# Reshaping a nanobody against a DUF1330 domain-containing protein

The target was a DUF1330 domain-containing protein: MSAYVVFTRESTSDAEQMAQYAEKAPLAREGRDLTPLAFYGKFEVLEGSDIEGAVILRFPDMAAAREWYNSPEYQDALQHRLKGANYRVFIIEGLKETV

The starting nanobody, numbered sequentially rather than by an antibody scheme: QVQLVETGGGLVQAGGSLRLSCVASGGTISGYYVGWFRQAPGKERDFVAGIDWNGALTYYQDSVKGRFTISRDNAKNTVYLQMNSLKPEDTAVYYCKARDSLVTKGRRSDPVWGRGTLVTVSS

Predicted structure:
């Protein structure tokens, strides 16, 4: 079953750190079986606290999502994101796909 | 393969303005993160400004915030850097760099650099 990594960017405190994250994060996606479904597109907050943007990545399964997150490439990029912004990030298992 | 060419550099007096263009060929940059970097004589190449693939997020070095504006026109395959209120310290070779931010399965995303354009700000 597919897995989805959902990011919401809640606030930004250091734009230069976030620029470095933006430079490095694509390196962690290279060669991996993932599909960006939404990537900082237009959004509308319907309920709850404001956000600055959101990303949804689809992976073939939960294990693939964890492997990406724990990869050396992503962990290197992550250090900049942790310094530069406040996000919520989680993995959720998808429904069984039908043809 | 995507190739980048910077244009718009030149000599300008302090307080003046220039608009740099980063024109892509050999492929579209509509899915690319694009950054401007600069290298002053005897210094390392430093980040200046960046823009995400759809223009929704922009990033600026503190020293240029409020003076420089990055923008993109994906229909023209071009990223711009509007530089206002130029100072002698802005003198450098300016480079654009692009990386496919939406790369997936089976693709490598090596960055592409332009060859640079010289900006000289006289006092």
């Amino acid at each position: 079953m597919s897995a989805y990594v959902v990011f919401t960017r809640e606030s930004t405190s250091d734009a230069e750190q976030m620029a470095q994250y933006a430079e490095k994060a694509p390196l962690a996606r290279e060669g991996r079986d993932l599909t960006p479904l939404a990537f900082y597109g237009k959004f509308e907050v319907l309920e709850g606290s404001d956000i600055e943007g959101a990303v949804i990545l689809r992976f073939p399964d939960m294990a693939a999502a964890r492997e990406w997150y724990n990869s050396p490439e992503y962990q290197d990029a992550l250090q900049h994101r942790l310094k530069g912004a406040n996000y919520r990030v989680f993995i959720i298992e998808g429904l069984k796909e039908t043809v | 393969q995507v190739q980048l060419v910077e244009t718009g550099g030149g000599l300008v007096q302090a307080g003046g303005s220039l608009r740099l263009s980063c024109v892509a060929s050999g492929g579209t940059i509509s899915g690319y993160y694009v950054g401007w970097f600069r290298q002053a004589p005897g210094k390392e190449r430093d980040f200046v400004a960046g823009i995400d693939w759809n223009g929704a997020l922009t990033y600026y070095q503190d020293s240029v915030k409020g003076r420089f504006t990055i923008s993109r026109d994906n229909a023209k395959n071009t990223v711009y850097l509007q530089m206002n209120s130029l100072k002698p310290e802005d003198t450098a070779v300016y480079y654009c760099k692009a990386r496919d931010s939406l790369v997936t399965k089976g693709r490598r995303s090596d960055p592409v650099w332009g060859r640079g354009t010289l900006v000289t700000v006289s006092s």

All structures and outcomes described here are computed predictions, and none has been checked in the lab.

## Variant 1: N54S

Changing the binder's CDR2 loop with N54S lowered predicted affinity relative to the starting design, which was the reference (the best design so far). Asn54 had hydrogen-bonded to the backbone of target Tyr40. The shorter serine may not reach that far, although the variant gave no reliable bound structure to confirm this.

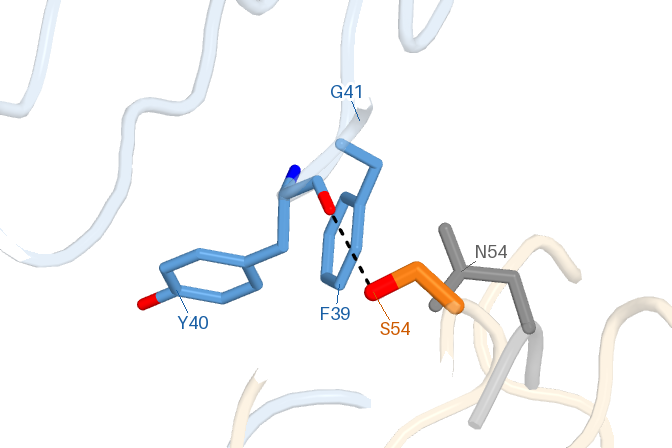
N54S beside target Phe39, Tyr40 and Gly41, with the old side chain in gray, the new one in orange and target residues in blue. Throughout, dashed lines are the polar contacts of just the one model drawn; a bond that most other predictions lack is treated as absent in the text.

## Variant 2: D100S

With D100S in CDR3, predicted affinity fell. Asp100 had only grazed target Pro26, and the serine version could not be placed on the target with confidence. Direct contacts did not explain the loss; the aspartate may have helped shape its own loop.

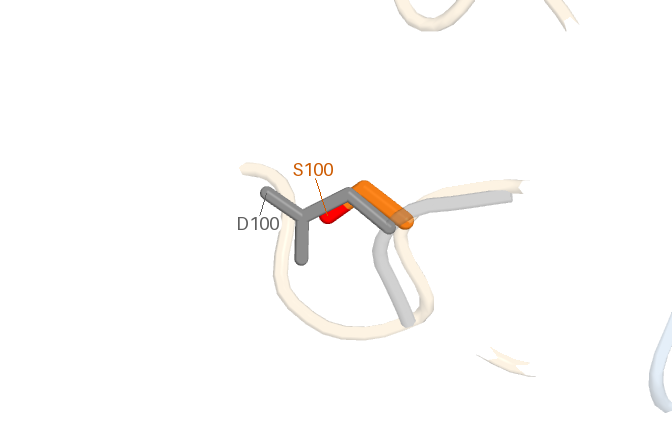
D100S, with no target residue close enough to be drawn.

## Variant 3: L57Y and S109F

Two aromatic changes, L57Y in CDR2 and S109F in CDR3, brought predicted affinity down. Leu57 had rested against target Arg9 and Tyr40, while Ser109 touched target Glu30 and hydrogen-bonded to it through the binder's backbone. The new binding geometry was uncertain. Either ring could have crowded a site that suited a smaller residue.

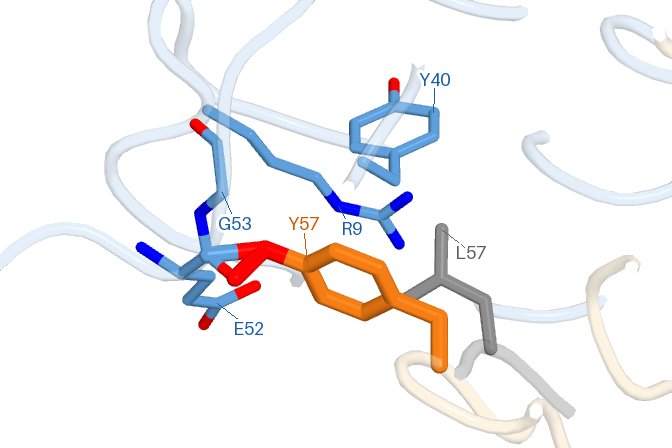
L57Y among target Arg9, Tyr40, Glu52 and Gly53.

## Variant 4: R99Y and V103Y

R99Y and V103Y put two tyrosines into CDR3, and predicted affinity dropped. Arg99 had formed a salt bridge with target Glu30, hydrogen-bonded to the backbone of target Glu23 and lain against target Pro26 and Leu27. Val103 had also touched Glu30. No dependable complex emerged. Losing the charge pair was a plausible cause, but the added bulk at 103 could also have hurt.

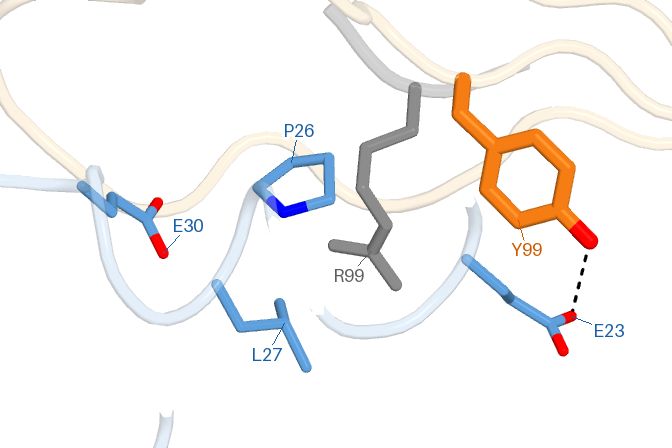
R99Y with target Glu23, Pro26, Leu27 and Glu30.

## Variant 5: A56L

A56L, in CDR2, raised predicted affinity. Alanine had scarcely reached target Tyr40, whereas leucine packed against target Lys42, whose long carbon chain can suit a nonpolar neighbor. Elsewhere, binder Tyr59 gained a hydrogen bond to target Arg9, and binder Ser101 and Ser109 met target Phe39 and Pro26, respectively. The longer side chain probably helped seat the interface. This variant became the reference.

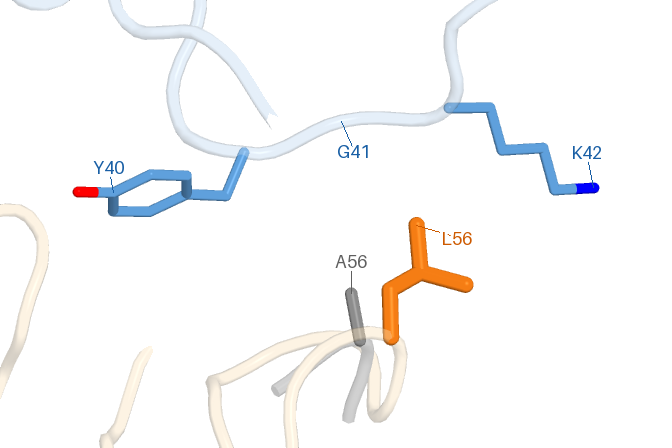
A56L next to target Tyr40, Gly41 and Lys42.

## Variant 6: D52W and R108N

Pairing D52W in CDR2 with R108N in CDR3 reduced predicted affinity. Asp52 had made only glancing contact with target Tyr40, as had Arg108 with target Glu30, and the new contacts could not be modelled reliably. Tryptophan may have been too large, or removing a positive charge near Glu30 may have mattered.

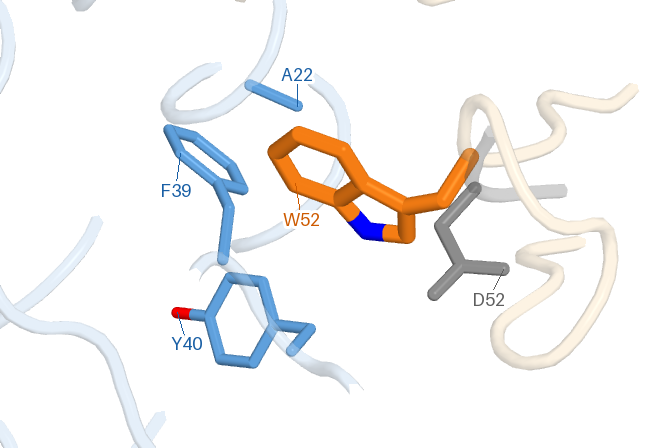
D52W with target Ala22, Phe39 and Tyr40.

## Variant 7: L57Y and G106Y

When L57Y was combined with G106Y in CDR3, predicted affinity fell steeply. Leu57 had packed against target Arg9 and Tyr40, and Gly106 had just brushed target Gly31. The variant had no convincing bound arrangement. Both variants carrying Tyr57 had now lost ground, which cast suspicion on that ring, though neither tested it alone.

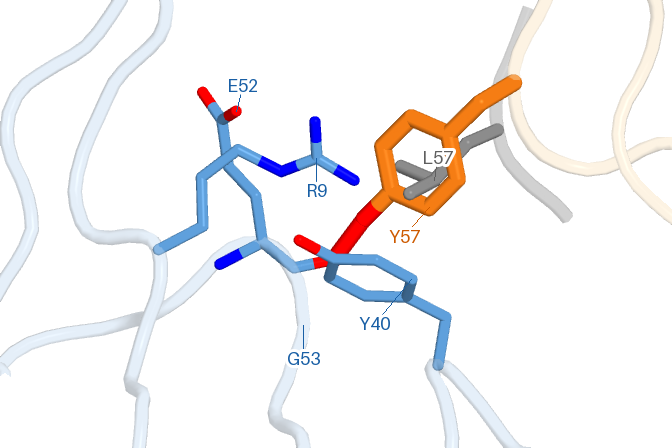
L57Y near target Arg9, Tyr40, Glu52 and Gly53.

## Variant 8: Y33F and W53Y

Y33F in CDR1 and W53Y in CDR2 each exchanged one aromatic for another, and predicted affinity rose. Phe33 kept the contact with target Ala22 and added Ala19, two helix residues whose methyl groups suit a nonpolar ring. Tyr53 retained tryptophan's hydrogen bond to the backbone of target Phe39 and also packed against that residue.

These gains apparently outweighed the loss of contacts from binder Arg99 and Ser109 to target Pro26, and from Ser101 to target Phe39. Both changes entered the reference, with their separate shares unknown.

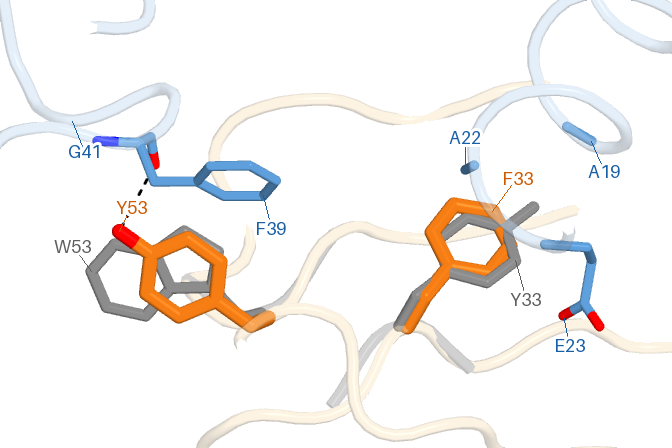
Y33F and W53Y with target Ala19, Ala22, Glu23, Phe39 and Gly41.

## Variant 9: L57I

The single change L57I sent predicted affinity sharply down. In this reference Leu57 lay against target Tyr40, and isoleucine touched both Tyr40 and Arg9. In CDR3, Thr104 gained contact with target Leu34, while Val103 lost a backbone hydrogen bond to target Arg29. These shifts did not readily explain so large a fall. Isoleucine branches closer to the backbone, so the site may depend on leucine's particular shape.

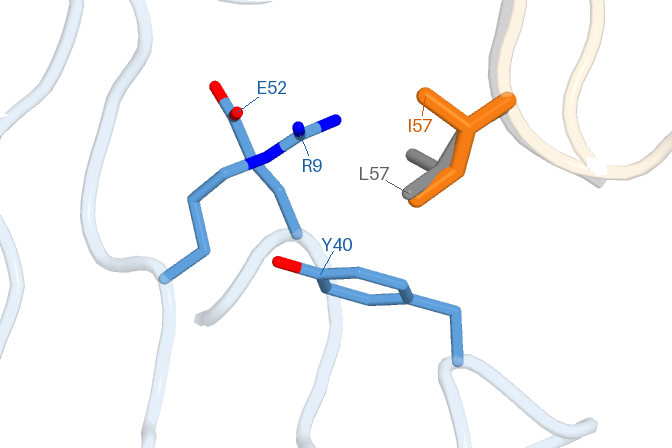
L57I beside target Arg9, Tyr40 and Glu52.

## Variant 10: G31T and D52M

Together, G31T in CDR1 and D52M in CDR2 lifted predicted affinity. Binder position 31 had no consistent target contact before or after. Met52 packed against target Tyr40, which aspartate had hardly reached, and binder Arg99 regained target Pro26. A flexible, nonpolar chain against an aromatic ring offered a reasonable explanation, though Thr31 may have contributed indirectly.

Binder Val103 lost its hydrogen bond to target Arg29 here too, suggesting that this loss alone had not sunk L57I. Both changes were carried forward.

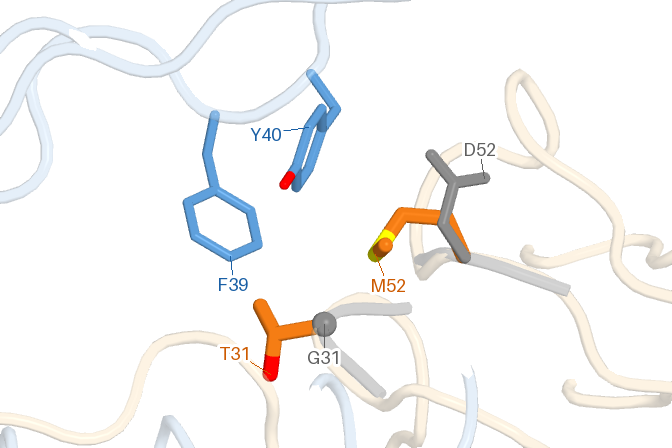
D52M and G31T, shown with target Phe39 and Tyr40.

## Variant 11: F33R and L57W

F33R with L57W produced a large fall in predicted affinity. Phe33 had sat against target Ala22 and Leu57 against target Tyr40, and the variant yielded no trustworthy complex. A charge facing a nonpolar patch could have been responsible, as could another bulky ring at 57.

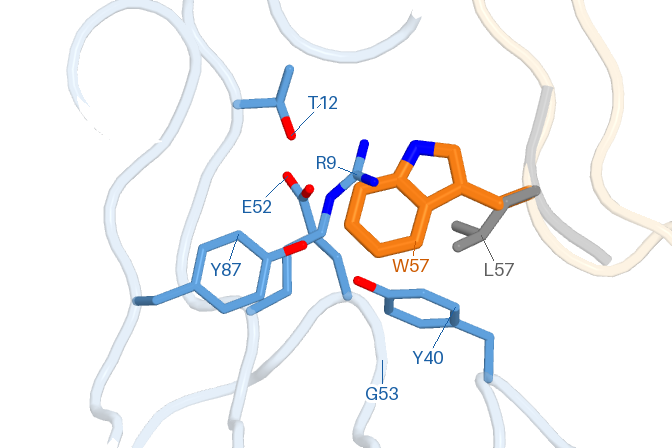
L57W laid onto the earlier design's pose, with target residues including Arg9, Thr12, Tyr40 and Tyr87.

## Variant 12: G106D

G106D left predicted affinity about where it was. Like glycine, aspartate only skimmed target Gly31, so this CDR3 position seemed to have room for a side chain without gaining from it. The reference kept glycine.

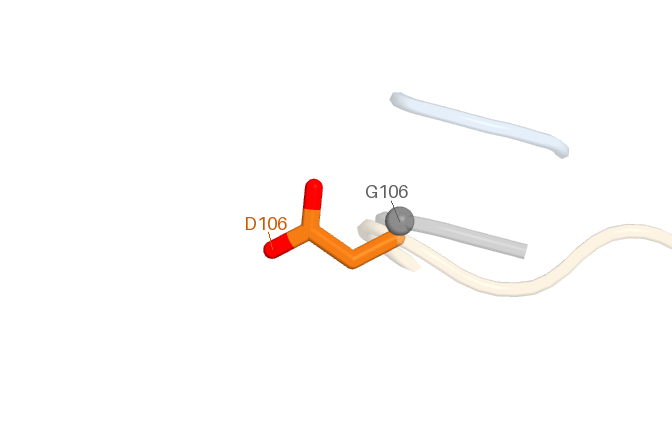
G106D, with no target residue near enough to appear.

## Variant 13: K97H and G106H

After K97H and G106H, both in CDR3, predicted affinity held roughly steady. Lys97 had packed against target Glu23 and formed a salt bridge with it, whereas His97 made only slight contact. His106 lacked even glycine's faint touch on target Gly31. The salt bridge may have been worth little, as is common when water competes for the charges, unless the two changes offset each other. Neither was kept.

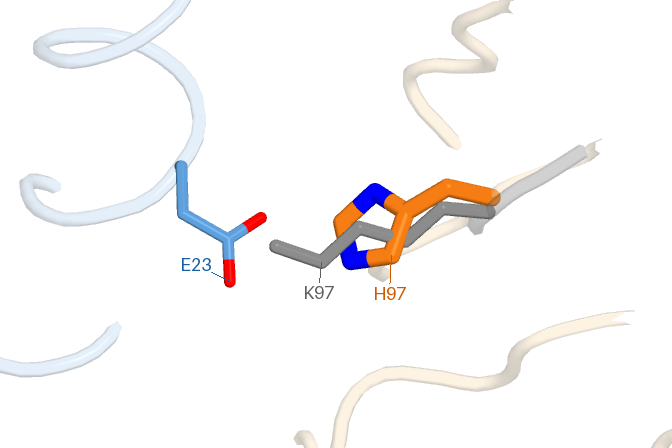
K97H opposite target Glu23.

## Variant 14: R108K and P111L

The CDR3 pair R108K and P111L increased predicted affinity. Lys108 remained at the fringe of target Glu30, as arginine had been, and neither proline nor leucine at 111 made lasting target contact. Binder Ser109 did recover its packing against target Pro26. The changed residues' own contacts did not explain the rise, so a subtle adjustment of the loop was one possibility. This became the reference.

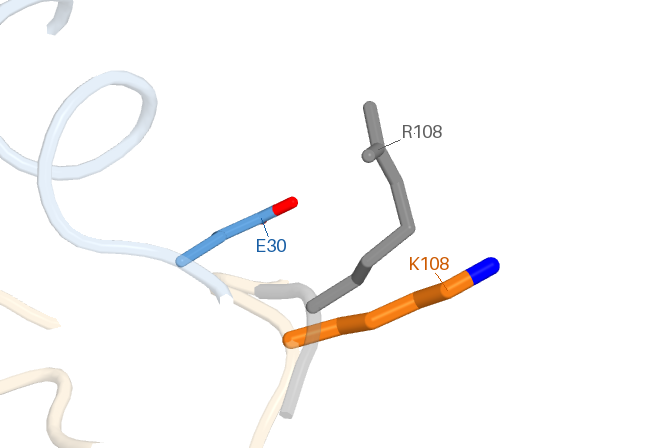
R108K near target Glu30.

## Variant 15: L102F

L102F in CDR3 made no clear difference to predicted affinity. Leucine had contacted target Phe39, and phenylalanine reached target Pro36 as well. Binder Val103 gained contact with target Arg29, while Lys105 stopped packing against target Arg32. The larger ring seemed to redistribute contacts without a net benefit, and Leu102 stayed.

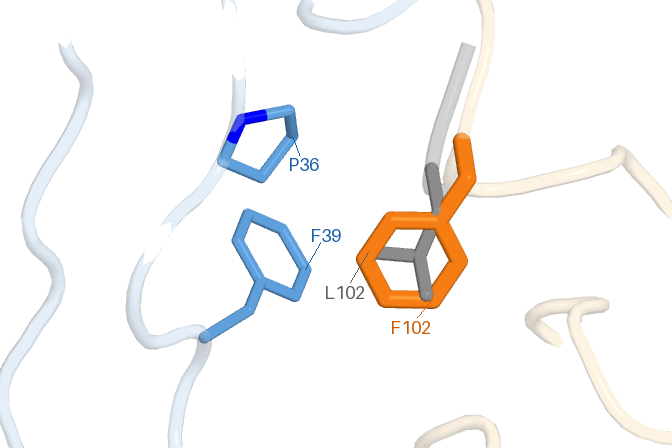
L102F beside target Pro36 and Phe39.

## Variant 16: Y59R and S109T

With Y59R in CDR2 and S109T in CDR3, predicted affinity plunged. Tyr59 had hydrogen-bonded to target Arg9 and packed against target Ala15 and Met18. Ser109 had touched target Pro26 and Glu30, with a backbone hydrogen bond to the latter. The variant's placement was unresolved. An arginine near target Arg9 could have been repelled, and threonine's extra methyl could have disturbed the loop.

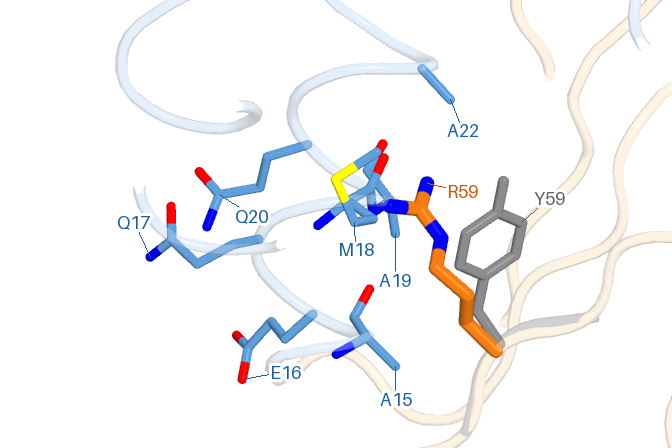
Y59R laid onto the earlier design's pose, with target residues including Ala15, Glu16, Met18 and Ala19.

## Variant 17: L56W and Y59W

Placing two tryptophans in CDR2, L56W and Y59W, lowered predicted affinity. Trp56 kept leucine's contacts with target Gly41 and Lys42 and added Phe43. Trp59 kept target Ala15 and Met18 and added Ala19 and Ala22, but hydrogen-bonded to the Ala15 backbone instead of Arg9. Binder Phe47 gained target Ala15, while Ser109 lost target Pro26.

Touching more of the target was not enough. The missing Arg9 bond, or the strain of fitting two large rings, may have outweighed the extra packing.

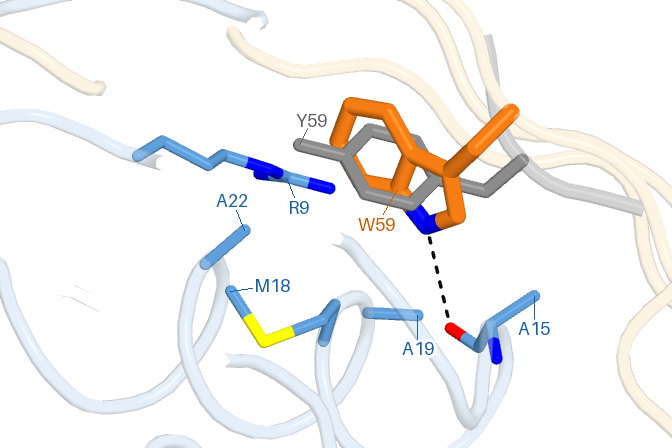
Y59W with target Arg9, Ala15, Met18, Ala19 and Ala22.

## Variant 18: Y53R and S101E

Y53R in CDR2 and S101E in CDR3 added two charges, and predicted affinity declined. Arg53 preserved tyrosine's packing against target Phe39 and the hydrogen bond to its backbone. Glu101 preserved serine's backbone hydrogen bond to target Arg29 and also reached Phe39. The contacts alone did not account for the fall, but partly burying charges beside a nonpolar ring may have been costly.

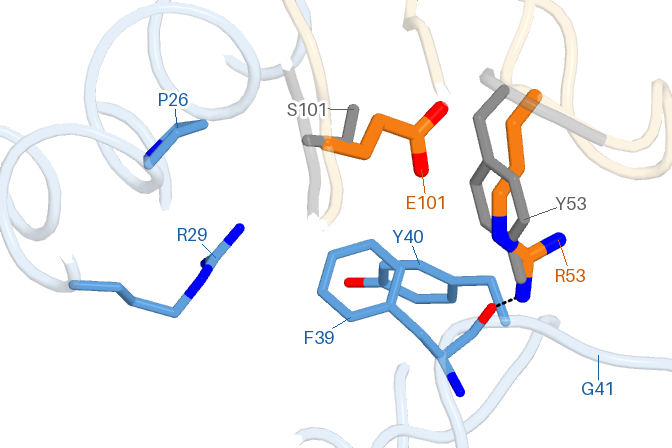
S101E and Y53R with target Pro26, Arg29, Phe39, Tyr40 and Gly41.

## The final design

Variant 14 was the best overall, with predicted affinity far above the start and a confidently modelled interface. It carried G31T, Y33F, D52M, W53Y, A56L, R108K and P111L.

Its sequence: QVQLVETGGGLVQAGGSLRLSCVASGGTISTYFVGWFRQAPGKERDFVAGIMYNGLLTYYQDSVKGRFTISRDNAKNTVYLQMNSLKPEDTAVYYCKARDSLVTKGRKSDLVWGRGTLVTVSS

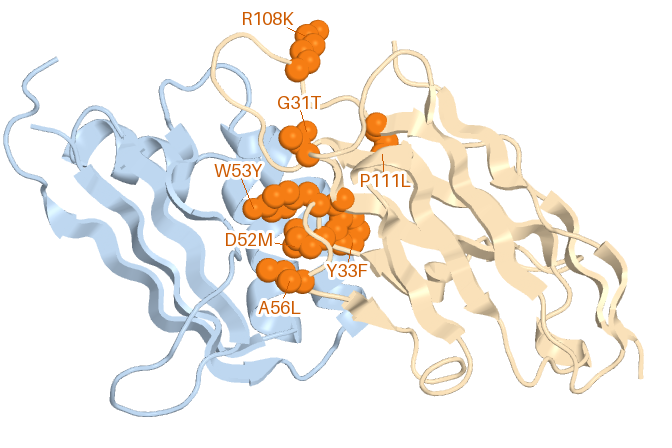
The final complex, with the target in pale blue, the binder in pale orange and side chains that differ from the start as orange spheres.

## What this target wants from a binder

The predictions favor uncharged, well-fitted CDR2 side chains along the target's Phe39 to Lys42 stretch. That means flexible or aliphatic residues at binder Met52, Leu56 and Leu57, with Tyr53 and Asn54 hydrogen-bonding to the target backbone. Of the retained changes, only A56L was tested alone. Against the target helix from Ala15 to Glu23, they favor the binder's aromatic Phe33, framework Phe47 and Tyr59, whose polar tip can also bond to target Arg9.

In CDR3, the favored design keeps the long Arg99 against target Glu23, Pro26 and Leu27, and a hydrophobic residue at 102 against target Phe39. Binder Ser101, Lys105 and Ser109 supply backbone hydrogen bonds to target Arg29, Arg32 and Glu30, respectively.

The predictions argue against isoleucine at binder position 57 and serine at 54 or 100. Less certainly, since these changes came in pairs, they disfavor rings at 57, tryptophan at 52, 56 or 59, new charges at 33, 53, 59 or 101, and replacing Arg99 or Ser109.